A leucine on one strand of the protein archease sits in the middle of the site considered here. The binder, a helical miniprotein of 63 residues, lies across this strand and its neighbours, on a surface that mixes hydrophobic side chains with lysines and glutamates.

Target sequence: MTYKYLEHEADVGILAIGKTLEEAFSEGAKAMFNVMVDIEGVGAKKEVGIKCKAKDIPALFVEWLNELINKRDVEEMFFSEFKVSVKKNEGYELTGKAIGEKINLDIHQVKTEVKAATYSGLKFEEKNKKYYLQCVLDI

Starting binder: SIYVAAWRAMQARTPEEVRRYAQLIARSGDENAEAALEFILDFGLKDEEKKQVIREVLAELRQ

Nothing here is measured in a lab: every structure, and every effect of an edit, is a computer prediction.

In the starting design, the binder's first helix meets the target's Leu15 through Tyr3 and Ala6, while Val4 and Trp7 cover the target's Val12. From the third helix, Ala35, Phe39, Asp42 and Phe43 face the adjoining stretch of sheet, around the target's Glu125, Lys127 and Tyr132. Each variant is built on the best design so far and compared with it.

As far as predicted binding goes, Arg8 to Glu is neutral. This arginine, in the binder's first helix, only grazes the target's Val12, and the glutamate makes no lasting contact. The position seems too peripheral for a reversal of charge to matter, and the starting design stays in place.

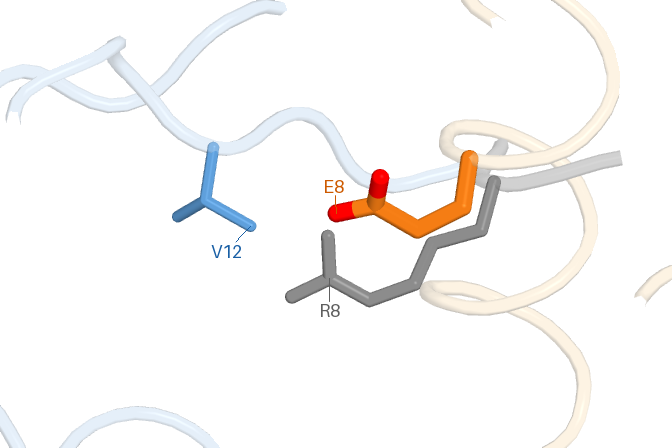
Arg8 to Glu beside the target's Val12, with the old side chain in gray, the new one in orange and target residues in blue. Only one of the repeated predictions is pictured each time, with dashes for its possible hydrogen bonds; only those that persist from model to model count as bonds in the text.

Here Trp7 to Arg, Ala35 to Leu and Phe39 to Val are examined together. Predicted binding is greatly diminished, and the variant cannot be placed reliably on the target. Before the edits, Trp7 covers the target's Val12, Gly13, Gln134 and Val136, Ala35 nestles against Ile17, Lys130 and Tyr132, and Phe39 rests on Leu15, Glu125 and Tyr132. A charge on a largely nonpolar patch, extra bulk in a snug spot and the loss of a ring could each do harm, but their shares cannot be separated. None is kept.

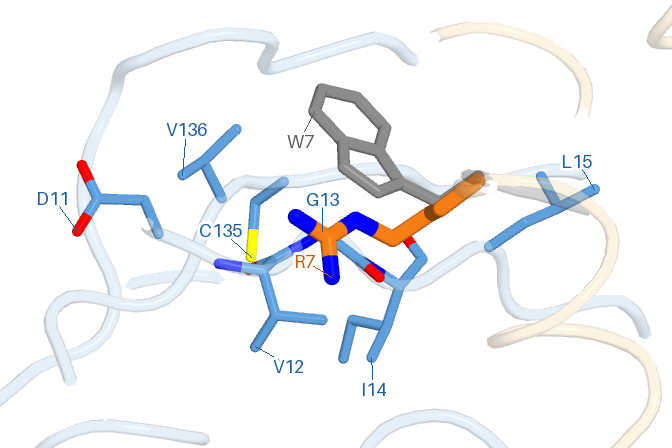
Trp7 to Arg, with the variant laid onto the earlier design's pose, near the target's Val12, Gly13 and Val136.

The next change is Ala35 to Glu, Asp42 to Asn and Phe43 to Ile, all in the third helix. The modelled hold on the target is far looser, with no dependable bound arrangement. Glutamate brings size and charge to where alanine meets the target's Ile17 and Tyr132. Asparagine lacks the charge that Asp42 uses in its salt bridge to the target's Lys127, and isoleucine replaces a flat ring that lies on Glu125 and Lys127. Any of these might be responsible, and all are dropped.

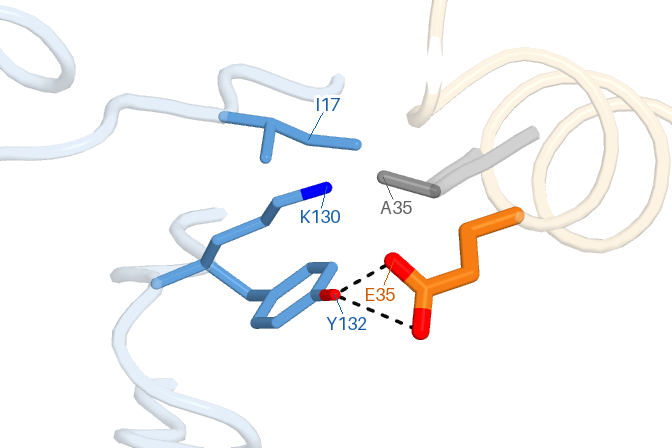
Ala35 to Glu, with the target's Ile17, Lys130 and Tyr132.

Given Tyr3 to Gln, Glu31 to Asp and Phe43 to Tyr, the variant is expected to surpass the starting design in binding. Gln3 keeps the backbone-to-backbone hydrogen bond with the target's Leu15 and still lies against Leu15 and Ala31, though it gives up the tyrosine's contacts with Ile17 and Glu27. In a binder loop, Glu31 sits near the like charge of the target's Glu23, whereas the shorter Asp31 just brushes Lys130, which may ease a repulsion. Tyr43 stays on the target's Glu125 and Lys127 but loses a backbone hydrogen bond to Lys123. No single edit can be credited from this comparison, and all three are carried forward.

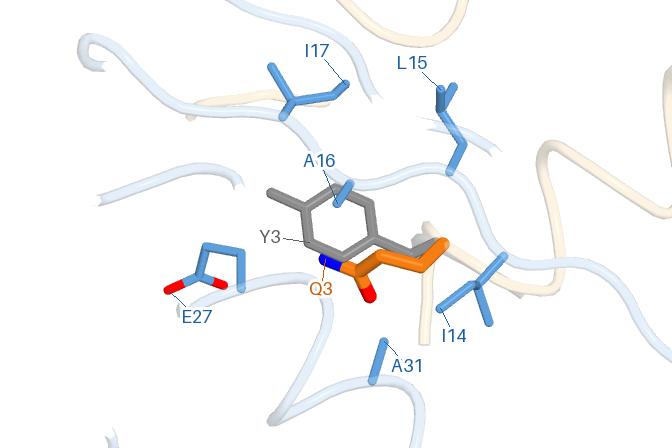
Tyr3 to Gln, with the target's Leu15, Ile17, Glu27 and Ala31.

A set of changes is made to the binder's first helix: Gln3 to Phe, Val4 to Leu and Ala6 to Trp. The predicted outcome is a steep decline, leaving no trustworthy picture of the complex. Gln3 and Ala6 both sit against the target's Leu15, and Val4 against Val12. All three replacements are larger, so they may crowd the helix away from the strand with which its backbone pairs. The set is discarded.

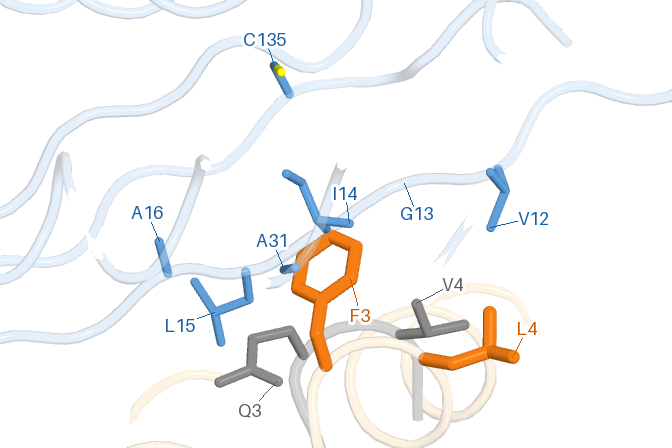
Gln3 to Phe and Val4 to Leu, with the variant laid onto the earlier design's pose, near the target's Val12, Leu15 and Ala31.

For computed binding, Tyr43 to Phe is beneficial. The ring still lies on the target's Glu125 and Lys127, and the backbone hydrogen bond to Lys123 returns. Without the hydroxyl, this end of the third helix may settle more comfortably on the sheet. Since this edit restores the original residue, the earlier gain appears to come from the binder's Gln3, Asp31 or both. The variant becomes the best design so far.

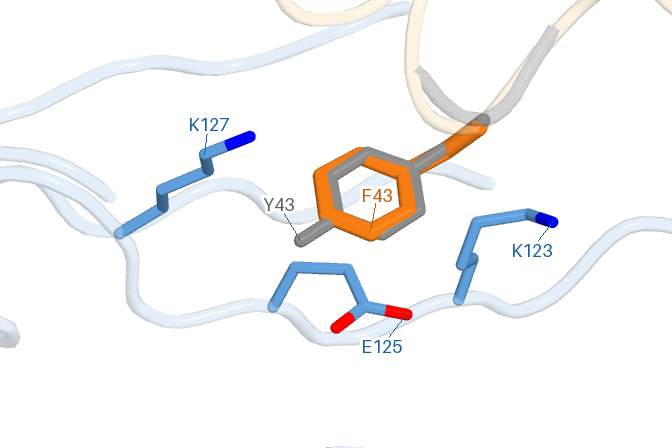
Tyr43 to Phe, with the target's Lys123, Glu125 and Lys127.

Now Gln3 to Phe is examined alone. Binding is predicted to be sharply diminished. The phenylalanine touches the target's Leu15 and Ala31 and also reaches Ile17, but the backbone hydrogen bond with Leu15 is gone, and the added packing apparently does not make up for it. Ring size is unlikely to be the whole story, since the starting tyrosine keeps that bond. Gln3 stays.

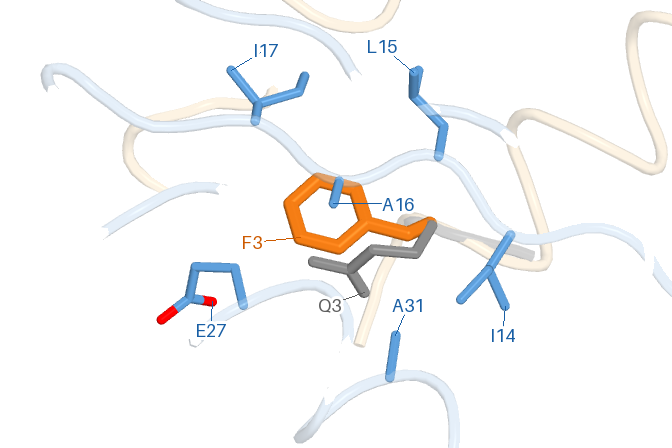
Gln3 to Phe, with the target's Leu15, Ile17 and Ala31.

The change is Asn32 to Leu, in the loop before the binder's third helix. The predicted hold is much looser, and no convincing complex forms. Asn32 leans on the target's Ile17 and hydrogen bonds to Lys130. Leucine is similar in size and might suit the isoleucine, but its side chain cannot form hydrogen bonds. The amide probably helps fix this loop against the target, and it is retained.

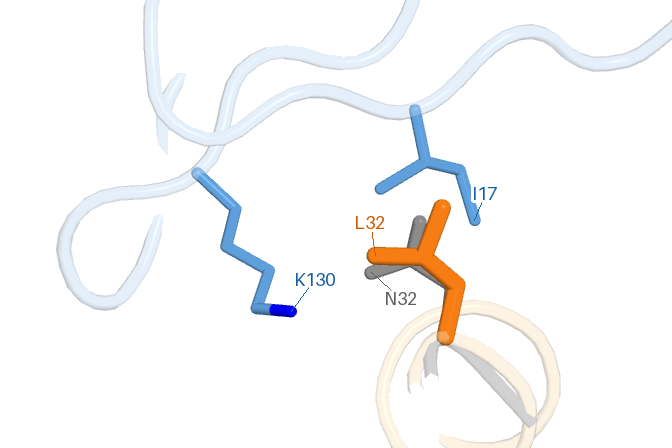
Asn32 to Leu, with the variant laid onto the earlier design's pose, beside the target's Ile17 and Lys130.

With Gln3 to Leu, the variant is expected to fall far short of the best design so far. Where glutamine lies on the target's Leu15 and Ala31 with its backbone bonded to the strand, the leucine variant has no reliable placement. Tyrosine and glutamine both have polar tips, which phenylalanine and leucine lack, so the position may need a side chain that packs along its length and ends in a polar group. The edit is not kept.

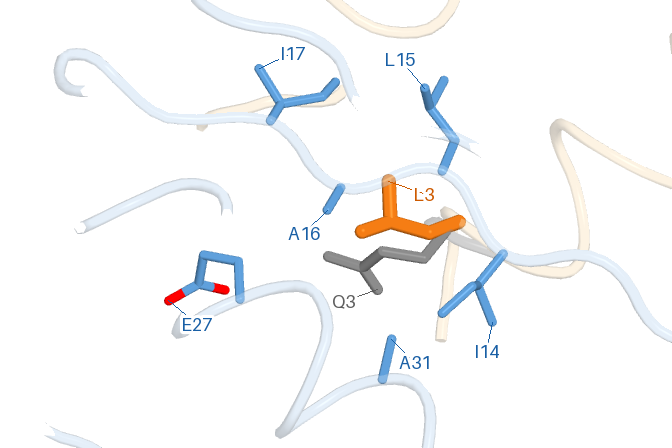
Gln3 to Leu, with the target's Leu15, Ile17, Glu27 and Ala31.

A change is made to the third helix: Glu38 to Met. The computed outcome for binding is essentially no change. Glu38 only skims the target's Asn128, and methionine finds no stable partner. A hydrophobic side chain seems to have nothing to bury itself against here, so the glutamate remains.

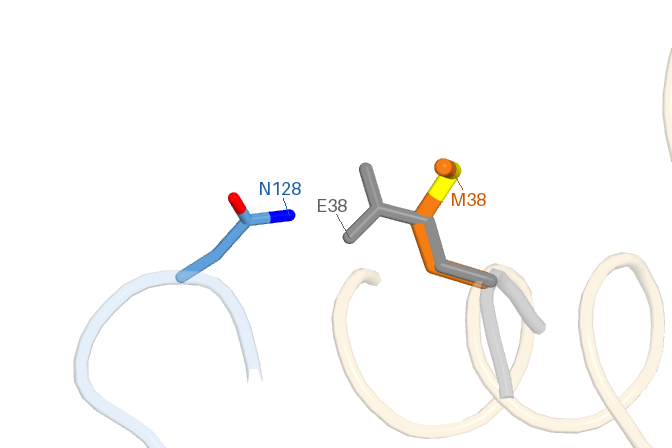
Glu38 to Met, near the target's Asn128.

As far as modelled binding goes, Asp42 to Phe is about neutral. The salt bridge with the target's Lys127 gives way to a ring packed against the same lysine, and the binder's Ala35 gains a backbone hydrogen bond to the target's Tyr132. Lysine offers both a charged tip and a hydrocarbon stem, so one kind of contact may simply stand in for the other. With no clear gain, Asp42 is kept.

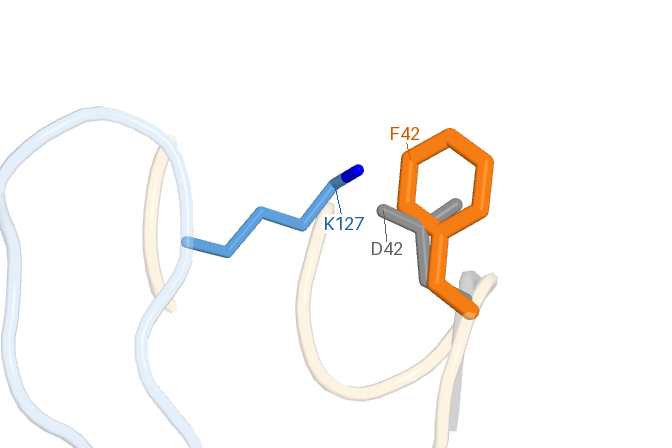
Asp42 to Phe, with the target's Lys127.

Here Phe43 to Asn is examined, and predicted binding is diminished by it. Asparagine touches the target's Lys123 and hydrogen bonds to Glu125, but the backbone bond to Lys123 and the packing on Lys127 are lost. The binder's Phe39 also comes away from Glu125. An exposed hydrogen bond, competing with water, is probably a poor exchange for a ring that covers the stems of these charged residues. Phe43 stays.

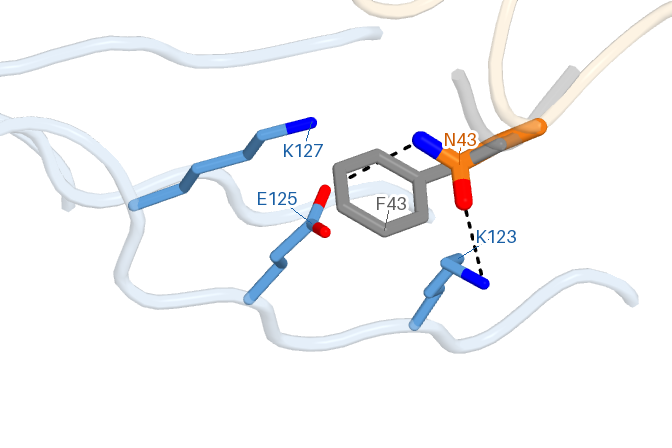
Phe43 to Asn, with the target's Lys123, Glu125 and Lys127.

The change is Phe39 to Tyr, in the third helix. The computed hold on the target is tighter. The ring keeps its place on the target's Leu15, Glu125 and Tyr132, and although it no longer touches Lys123, it now packs against Gln134 and hydrogen bonds to it. The likely advantage is that the hydroxyl finds a polar partner while the main aromatic packing is preserved. This variant is now the best design so far.

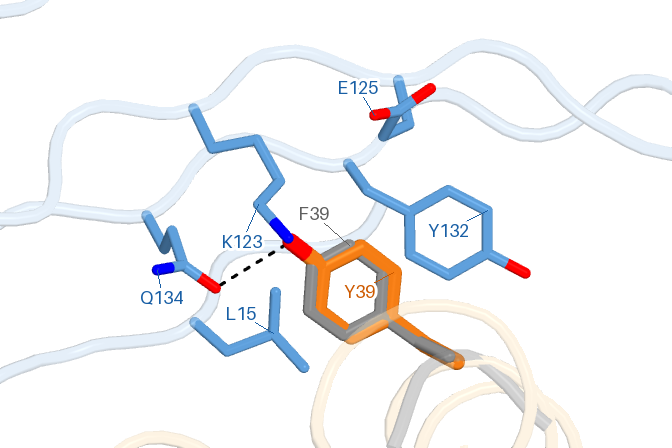
Phe39 to Tyr, with the target's Leu15, Glu125, Tyr132 and Gln134.

Given Ala35 to Ile, the variant is expected to bind far less well than the best design so far. Isoleucine still touches the target's Ile17 and Lys130 but loses Tyr132, and the binder's Asn32 no longer hydrogen bonds to Lys130. The branched side chain seems to prop the helix away from the sheet. This fits the earlier variants with leucine or glutamate here, though those carry other edits too. Ala35 is retained.

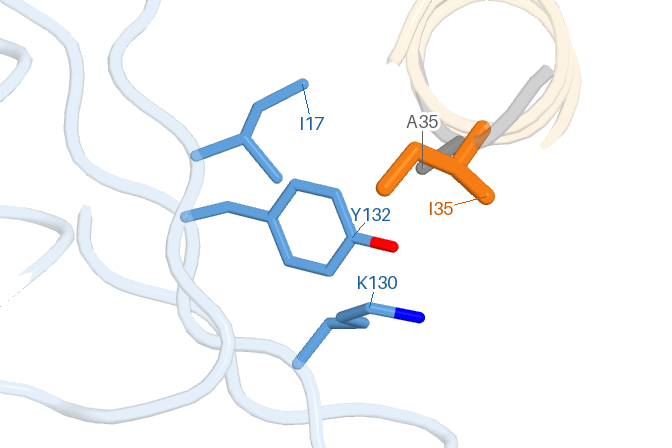
Ala35 to Ile, with the target's Ile17, Lys130 and Tyr132.

A change is made to the binder: Phe43 to Lys. The predicted outcome is a decline. The lysine only grazes the target's Lys123 and Glu125, and both the backbone hydrogen bond and the packing on Lys127 disappear. Elsewhere, the binder's Arg8 picks up a contact with the target's Glu9. No salt bridge forms with Glu125, perhaps because the target's own lysines make this an unwelcoming place for another positive charge. The edit is dropped.

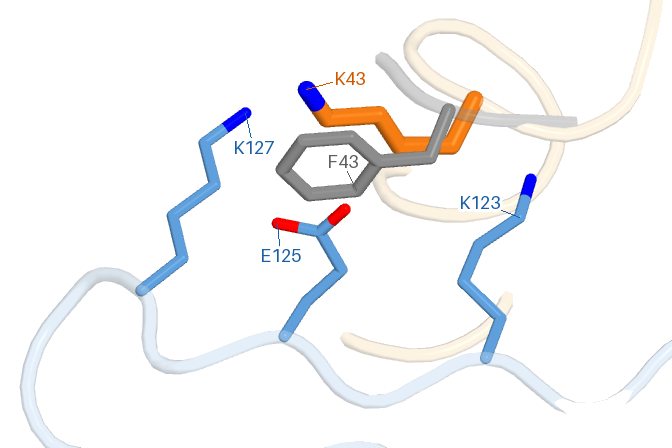
Phe43 to Lys, with the target's Lys123, Glu125 and Lys127.

In terms of predicted binding, Phe43 to Trp is detrimental. Tryptophan keeps the backbone hydrogen bond to the target's Lys123 and the packing on Glu125 and Lys127, and it also reaches Tyr132. These contacts do not explain the decline, although the larger ring may fit less easily. Phe43 again stays.

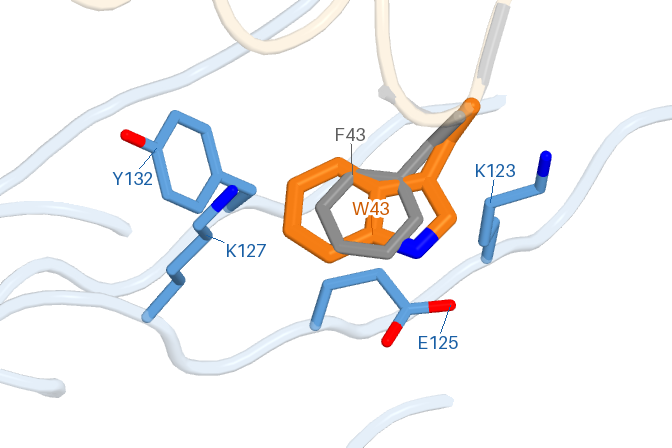
Phe43 to Trp, with the target's Lys123, Glu125, Lys127 and Tyr132.

Here Arg8 to Phe is examined. Modelled binding is essentially unaffected. The arginine brushes the target's Asp11 and Val12, and the ring makes equally faint contact with these and with Glu7. As with glutamate at this position, the side chain seems too far out to contribute, and Arg8 is left as it is.

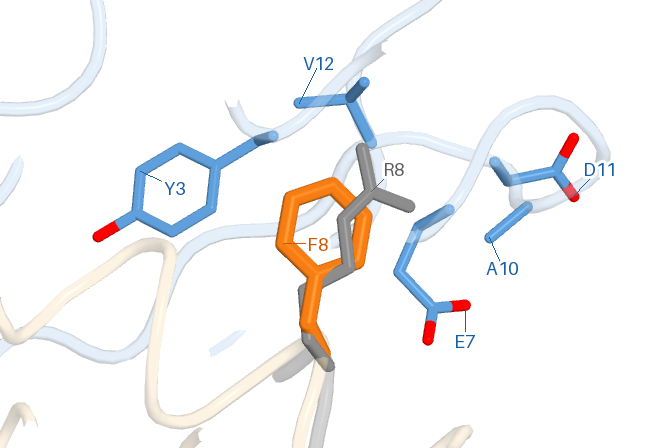
Arg8 to Phe, with the target's Glu7, Asp11 and Val12.

The best design overall carries Tyr3 to Gln, Glu31 to Asp and Phe39 to Tyr. It is predicted to bind far better than the starting design, with a confidently modelled interface.

Final binder: SIQVAAWRAMQARTPEEVRRYAQLIARSGDDNAEAALEYILDFGLKDEEKKQVIREVLAELRQ

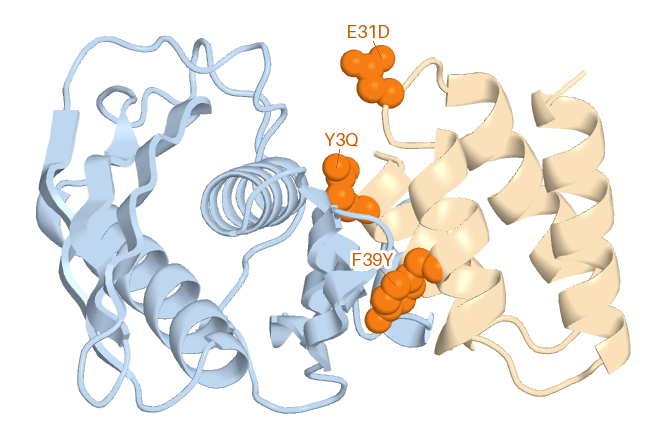
The whole final complex, with the target in pale blue, the binder in pale orange and the side chains that differ from the start as orange spheres.

The predictions favor a binder that sits close to the target's sheet on both sides of Leu15. In the first helix, they favor glutamine at position 3, with its backbone bonded to Leu15, and strongly disfavor phenylalanine or leucine there. Val4, Ala6 and Trp7 supply nonpolar packing on the target's Val12, Gly13, Leu15 and Val136, though none is tested alone. In the loop, Asn32 is favored for its hydrogen bond to the target's Lys130, while Asp31 is supported only in combination with Gln3.

In the third helix, the predictions favor a small side chain at position 35, tyrosine at 39 to pack on the sheet and reach the target's Gln134, and phenylalanine at 43 ahead of tyrosine, tryptophan, asparagine or lysine. Position 42 can meet the target's Lys127 with either an acid or a ring, and the edits tried at 8 and 38 matter little. The main things to avoid are bulk where the binder already lies snugly and purely hydrophobic replacements at positions 3 and 32.